# Shaping a nanobody against KhpA

The target is the bacterial RNA-binding protein KhpA: MPELVRTIVQALADQPDAVAVTELDRGRMKVIQLKVSSEDLGRVIGRDGRVANAIRALLDAAPGHDRWKLEIVD

The starting binder is a nanobody: EVQLVESGGGLVQPGGSLRLSCTASGMISGVYGMGWYRQAPGNQRELAATITNKGSTYYADSVKGRFTISRDKNTVYLQMNSLKPEDTAVYYCHLLEFPDWDDVAEYWGQGTQVTVSS

A model of the two together, with the target as the first chain:
Amino acid sequence: MPELVRTIVQALADQPDAVAVTELDRGRMKVIQLKVSSEDLGRVIGRDGRVANAIRALLDAAPGHDRWKLEIVD
Amino acid sequence: EVQLVESGGGLVQPGGSLRLSCTASGMISGVYGMGWYRQAPGNQRELAATITNKGSTYYADSVKGRFTISRDKNTVYLQMNSLKPEDTAVYYCHLLEFPDWDDVAEYWGQGTQVTVSS
């Protein structure tokens, strides 16, 4: 799932080289930490959070036993 | 507005193969991903495979090595080989489009039944 998130966000970003995706294991869930340039933050969140929520919905449909949470840092 | 047209489902014996197709009609703007979700009776809809407009692919572990997603222009294909009874589900084409800087649009197909049974 981290690679899918990175691919989508890099395609959206004006500064794709600044996109960083880190996976953290928090026991009962896995966390995807997404960092983007400050100029891209609004694009990744979207109007009324709709872009971020679309990414979260995609993670909720992830197959297997893993539970994924998206954290957008900065 | 985008419409998704699916085809290719059916009944097949274990070990068999099927190929699903989904064509997006209408205008697609911005970055998008296309793929297939599946839902077995009594289960939640889950992602099976997806391909982005840049050609990156993702597969669920349960289908990896057996399913291959590909794209030709506005049509996405899911080649399903070595089918198992566990693959029995309704398969939904899914499109995620980013038409504007701060917007997203999501589209679903009508679903096609895939049944793997002897």

The site is largely helical, running along the target's Glu3 to Leu12 and Arg43 to Ala61, with loop residues Met1, Gly46, Arg47 and Pro63. It mixes nonpolar side chains with positively charged arginines.

Nothing here is measured; every structure and outcome is computed. Numbering runs sequentially along each chain, without an antibody scheme. Each round makes replacements in the working design, the best binder so far. At first this is the starting nanobody, which cannot be placed reliably on the target.

## Round 1

How do phenylalanine 98 to isoleucine and aspartate 103 to threonine change affinity?

Prediction: They probably lower it. CDR3 gives up an aromatic ring and a negative charge, but neither version docks reliably, so contacts cannot explain the decline.

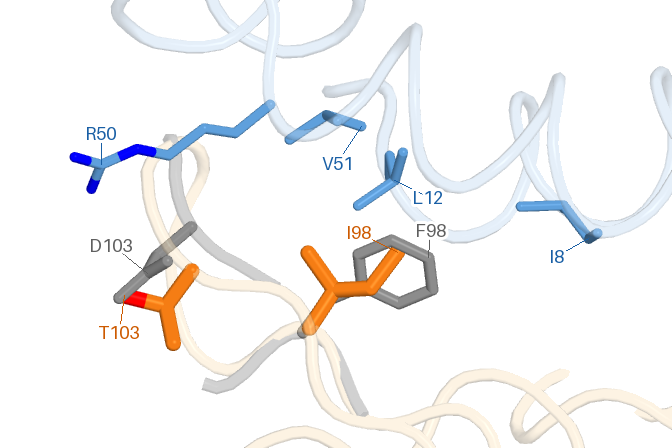
Phenylalanine 98 to isoleucine and aspartate 103 to threonine (old side chains gray, new orange), with the target's Ile8, Leu12, Arg50 and Val51 in blue. The close-ups each come from a single predicted structure, whose polar contacts are dashed; some don't hold up in repeat predictions, and the text doesn't count them.

## Round 2

Would ordering threonine 52 to serine with tyrosine 58 to serine give me a better binder?

Prediction: No, a worse one. Both CDR2 side chains shrink, perhaps leaving less surface to bury, though the binder's position remains uncertain.

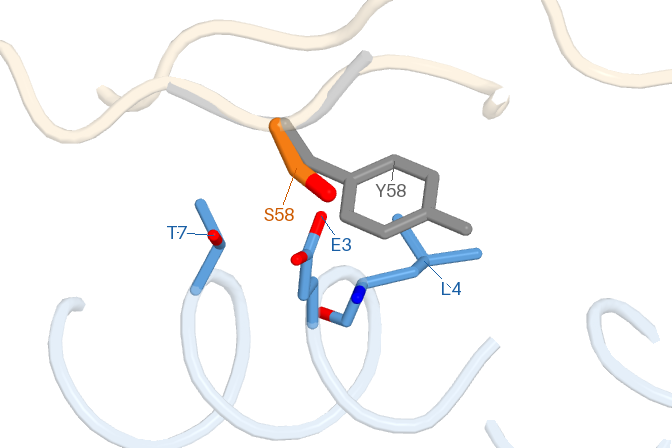
Tyrosine 58 to serine, the old binder overlaid on the new pose, with the target's Glu3, Leu4 and Thr7.

## Round 3

Do serine 56 to phenylalanine and phenylalanine 98 to tryptophan reduce affinity?

Prediction: Yes, they reduce it. Extra aromatic bulk in CDR2 and CDR3 yields no dependable pose, and neither replacement can be blamed individually.

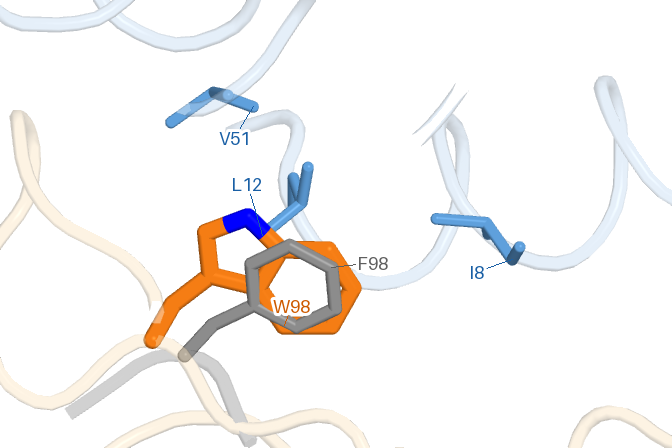
Phenylalanine 98 to tryptophan, with the target's Ile8, Leu12 and Val51.

## Round 4

With serine 56 to alanine and aspartate 102 to glutamate, does the nanobody bind more tightly than the working design?

Prediction: No, binding is essentially unchanged. CDR2 loses a hydroxyl and a CDR3 acid lengthens, mild changes that leave the docking unresolved.

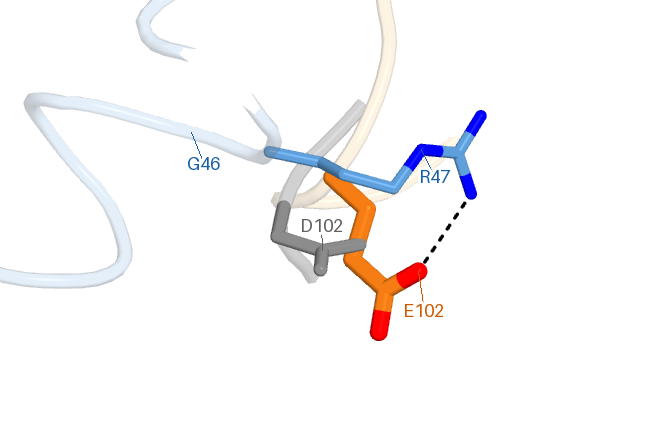
Aspartate 102 to glutamate, with the target's Gly46 and Arg47.

## Round 5

How does serine 56 to isoleucine change affinity?

Prediction: It probably leaves it unchanged. A branched, nonpolar side chain at this CDR2 position is not enough to settle the binder on the target.

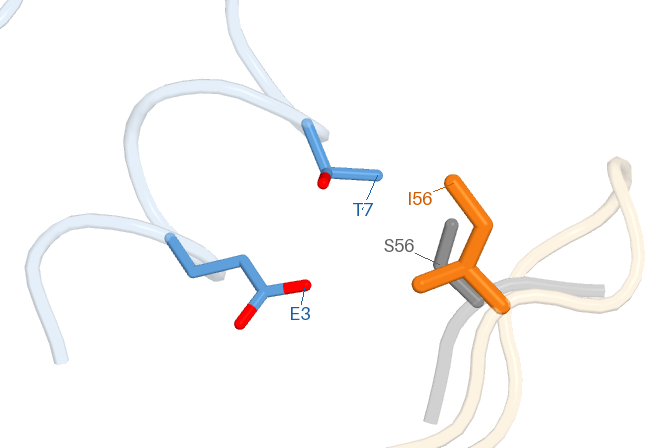
Serine 56 to isoleucine, with the target's Glu3 and Thr7.

## Round 6

Would lysine 54 to threonine with aspartate 102 to leucine give me a better binder?

Prediction: No, a worse one. CDR2 loses a positive charge and CDR3 a negative one, with no trustworthy contacts to show which matters.

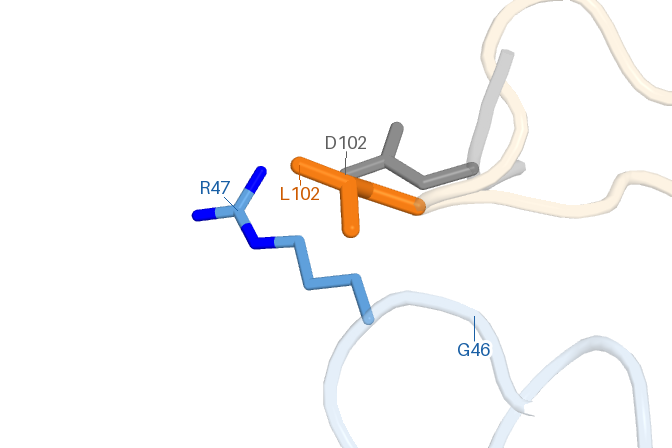
Aspartate 102 to leucine, with the target's Gly46 and Arg47.

## Round 7

Do valine 31 to aspartate and proline 99 to leucine reduce affinity?

Prediction: Yes, they do. A nonpolar CDR1 residue becomes charged and CDR3 loses a backbone constraint. Without a reliable pose the cause stays open, and the starting nanobody remains the working design.

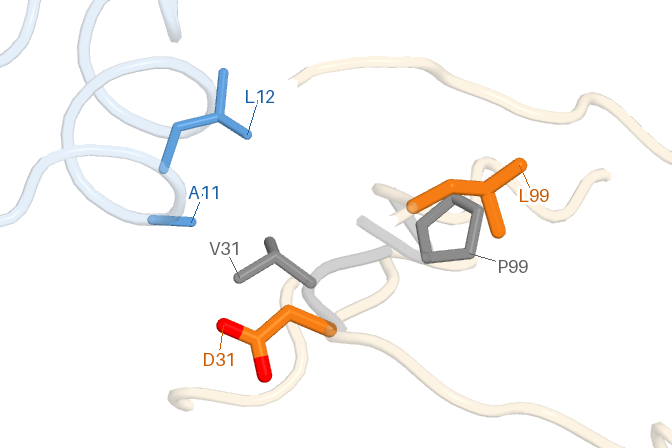
Valine 31 to aspartate and proline 99 to leucine, with the target's Ala11 and Leu12.

## Round 8

With glycine 33 to valine and serine 56 to tyrosine, does the nanobody bind more tightly?

Prediction: Yes, far more tightly, and both replacements carry forward. A well-defined pose appears, with Val33 in CDR1 resting against the target's Ile8 and Tyr56 in CDR2 against its Thr7. Larger side chains plausibly supply packing that glycine and serine cannot, although the credit belongs to the pair.

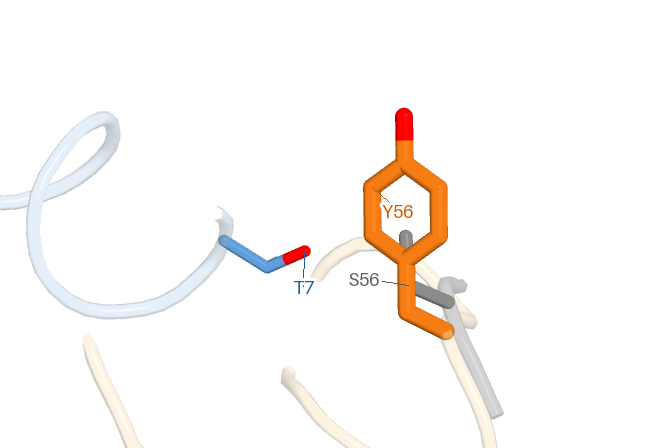
Serine 56 to tyrosine, with the target's Thr7.

## Round 9

How do leucine 96 to serine and valine 104 to tyrosine change affinity?

Prediction: They probably lower it sharply. In the working design's CDR3, Leu96 meets the target's Ala54 and Leu58, while Val104 fits against its Arg50, Val51 and Ala54. The variant no longer docks convincingly. Serine may be too small and polar for this patch, tyrosine too bulky, or both.

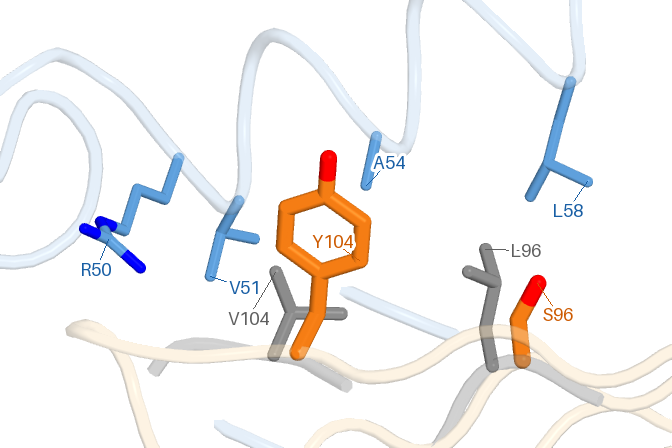
Valine 104 to tyrosine and leucine 96 to serine, with the target's Arg50, Val51, Ala54 and Leu58.

## Round 10

Would threonine 52 to valine with leucine 96 to phenylalanine give me a better binder?

Prediction: Yes, a better one, which becomes the working design. Val52 trades threonine's hydroxyl for a methyl, keeping the target's Thr7 and adding its Ile8. Phe96 covers the same target residues as leucine, Ala54 and Leu58, perhaps more fully. Either could outweigh the contact lost between the binder's Phe98 and the target's Ile8.

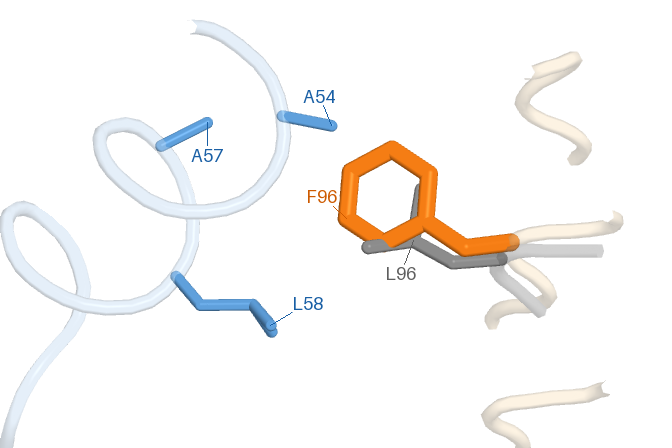
Leucine 96 to phenylalanine, with the target's Ala54, Ala57 and Leu58.

## Round 11

Do tyrosine 56 to glutamate and tyrosine 58 to valine reduce affinity?

Prediction: Yes, they reduce it. Tyr56 spans the target's Glu3, Leu4 and Thr7, whereas glutamate keeps only Thr7 and may be repelled by Glu3. Tyr58 reaches the target's Met1 and Leu4, valine only Leu4. Broad rings seem to cover this end of the helix better.

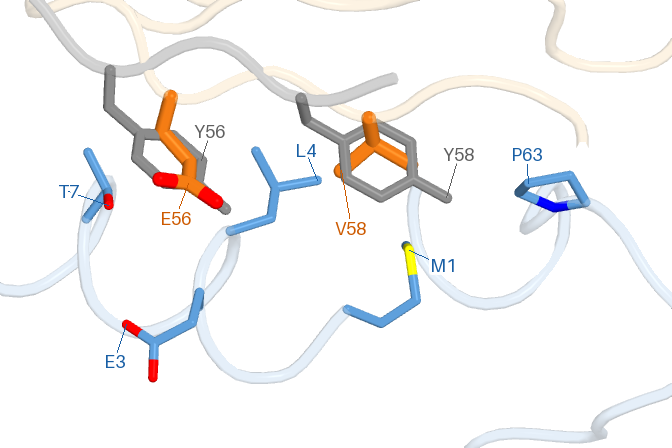
Tyrosine 56 to glutamate and tyrosine 58 to valine, with the target's Met1, Glu3, Leu4, Thr7 and Pro63.

## Round 12

With tyrosine 58 to lysine and phenylalanine 98 to isoleucine, does the nanobody bind more tightly?

Prediction: No, binding is much weaker, and the pose becomes unreliable. Tyr58 in the working design lies against the target's Met1 and Leu4, and Phe98 against its Leu12 and Val51. Removing both rings from these nonpolar surfaces probably costs too much packing.

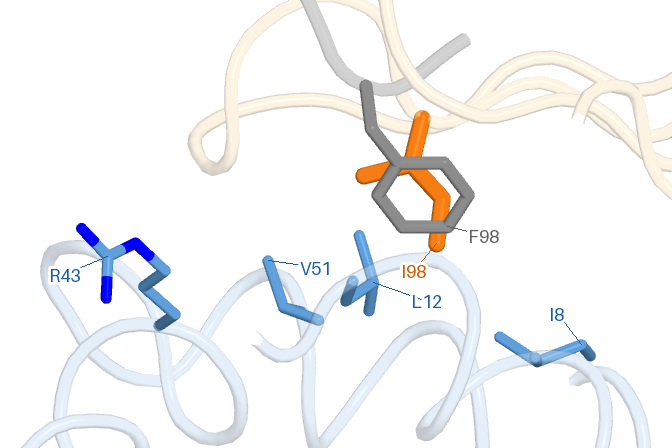
Phenylalanine 98 to isoleucine, with the target's Ile8, Leu12, Arg43 and Val51.

## Round 13

How do valine 52 to isoleucine and tryptophan 101 to aspartate change affinity?

Prediction: They probably leave it about the same, so neither is kept. Ile52 adds the target's Leu4 to Thr7 and Ile8. In CDR3, Trp101's packing and backbone hydrogen bond with the target's Arg43 vanish, and aspartate finds no lasting partner. Elsewhere, Phe98 gains the target's Ala54 and Val104 loses its Val51. Gains and losses may cancel.

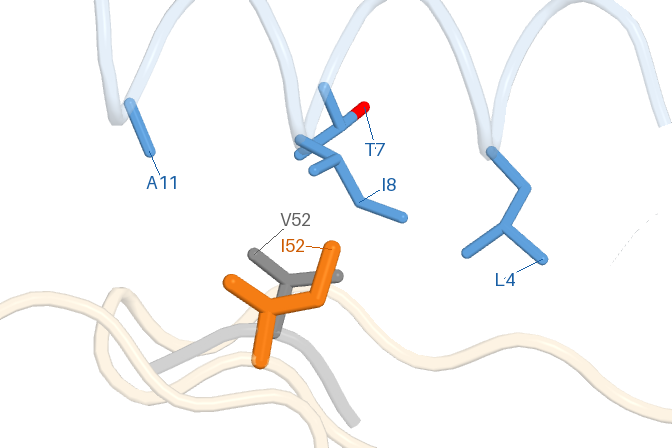
Valine 52 to isoleucine, with the target's Leu4, Thr7, Ile8 and Ala11.

## Round 14

Would proline 99 to tyrosine give me a better binder?

Prediction: No, an equivalent one, so proline stays. Neither residue holds a contact with the target from this CDR3 position. Nearby, Phe98 picks up the target's Ile8 and Ala54 while Asp102 stops packing against its Arg47, with no evident net benefit.

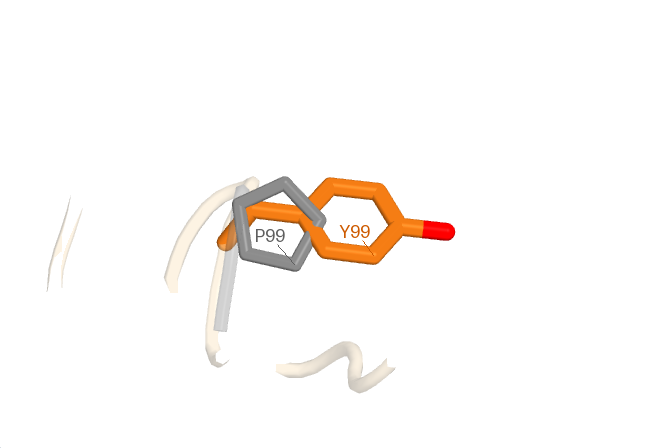
Proline 99 to tyrosine, with no target residue near enough to draw.

## Round 15

Does asparagine 53 to serine reduce affinity?

Prediction: No, it raises it, and serine joins the working design. Both side chains only graze the target's Ala11, so contacts do not explain the gain. The smaller residue might suit the CDR2 turn better.

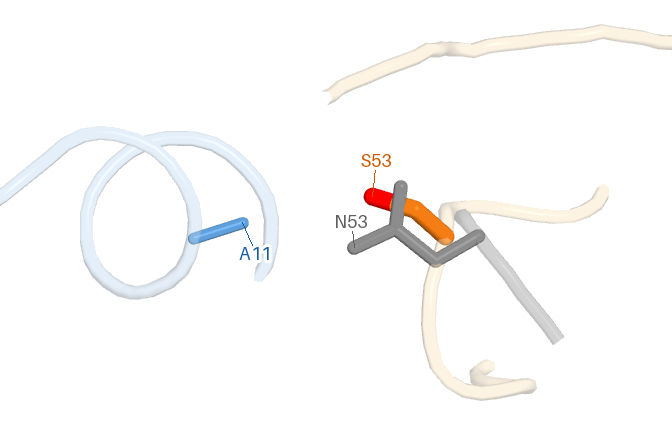
Asparagine 53 to serine, with the target's Ala11.

## Round 16

With valine 104 to aspartate, does the nanobody bind more tightly?

Prediction: No, binding is much weaker. Valine nestles against the target's Arg50, Val51 and Ala54, while aspartate makes no stable contact. Phe96 also loses the target's Leu58, and Asp102 loses both its Gly46 contact and the backbone hydrogen bond with Arg47. New contacts from Lys54 to the target's Ala11 and Phe98 to its Ile8 do not compensate. Despite the arginine nearby, this spot appears to need a compact nonpolar group.

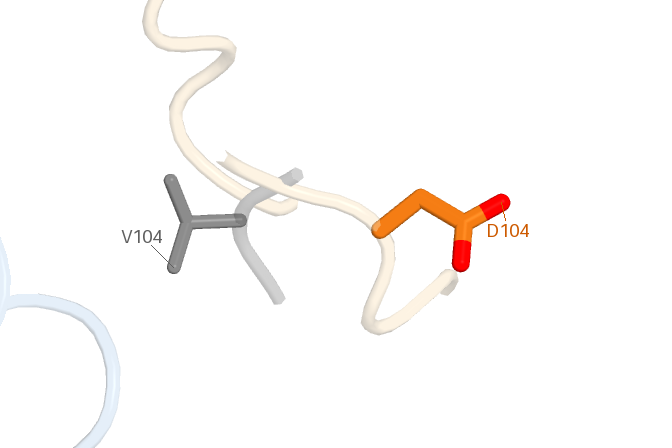
Valine 104 to aspartate, the old binder overlaid on the new pose, with no target residue near enough to draw.

## Round 17

How do glycine 30 to serine and tryptophan 101 to alanine change affinity?

Prediction: They probably raise it, and both are kept. Position 30 in CDR1 has no steady partner before or after. Tryptophan touches the target's Gly42 and Arg43, alanine only Arg43. Meanwhile, Lys54 gains the target's Ala11 and Phe98 loses its Val51. These shifts do not clearly account for the gain, but the large ring seems dispensable.

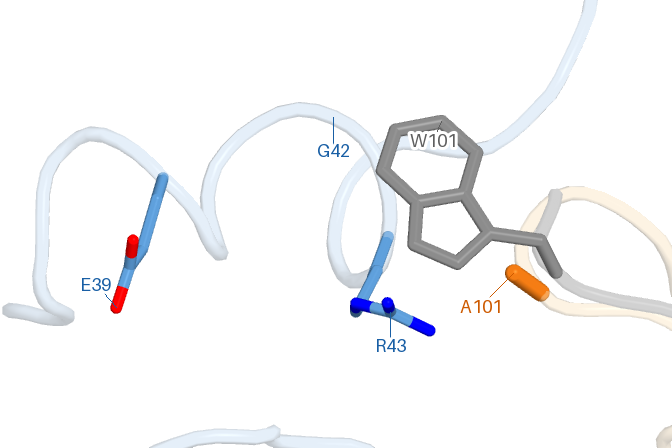
Tryptophan 101 to alanine, with the target's Glu39, Gly42 and Arg43.

## What does this target want from a binder?

The best design overall comes from round 17, with a confidently modelled interface and far better predicted binding than the start: EVQLVESGGGLVQPGGSLRLSCTASGMISSVYVMGWYRQAPGNQRELAATIVSKGYTYYADSVKGRFTISRDKNTVYLQMNSLKPEDTAVYYCHLFEFPDADDVAEYWGQGTQVTVSS

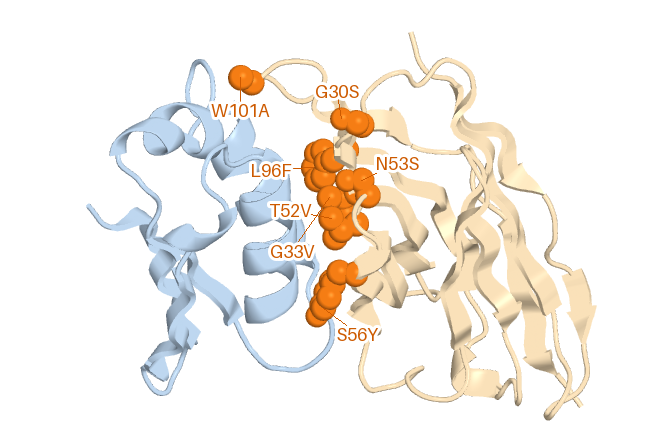
The final complex, target pale blue and binder pale orange, with side chains that differ from the start as orange spheres.

The predictions favor nonpolar coverage of the target's first helix. The binder's Val31, Val33 and Val52 supply compact side chains against the stretch from Thr7 to Leu12, while the rings of Tyr56 and Tyr58 cover the target's Met1, Glu3, Leu4 and Thr7. Beside them, serine is preferred to asparagine at binder position 53.

In CDR3, they favor phenylalanine at 96, against the target's Ala54 and Leu58, and at 98, against its Leu12. Position 104 suits a small nonpolar residue such as valine, and 101 can be as small as alanine.

Acidic residues fit beside the target's arginines: Asp103 forms salt bridges with Arg47 and Arg50, and Asp102 makes a backbone hydrogen bond with Arg47. The binder's framework also contributes, through the untested Tyr37, Glu46, Leu47 and Ala60, around the target's Ala61 and Pro63.

The clearest thing to avoid is aspartate at binder position 104. Paired replacements also argue, less directly, against removing the rings at 56, 58 and 98, or combining a small polar residue at 96 with a bulky one at 104.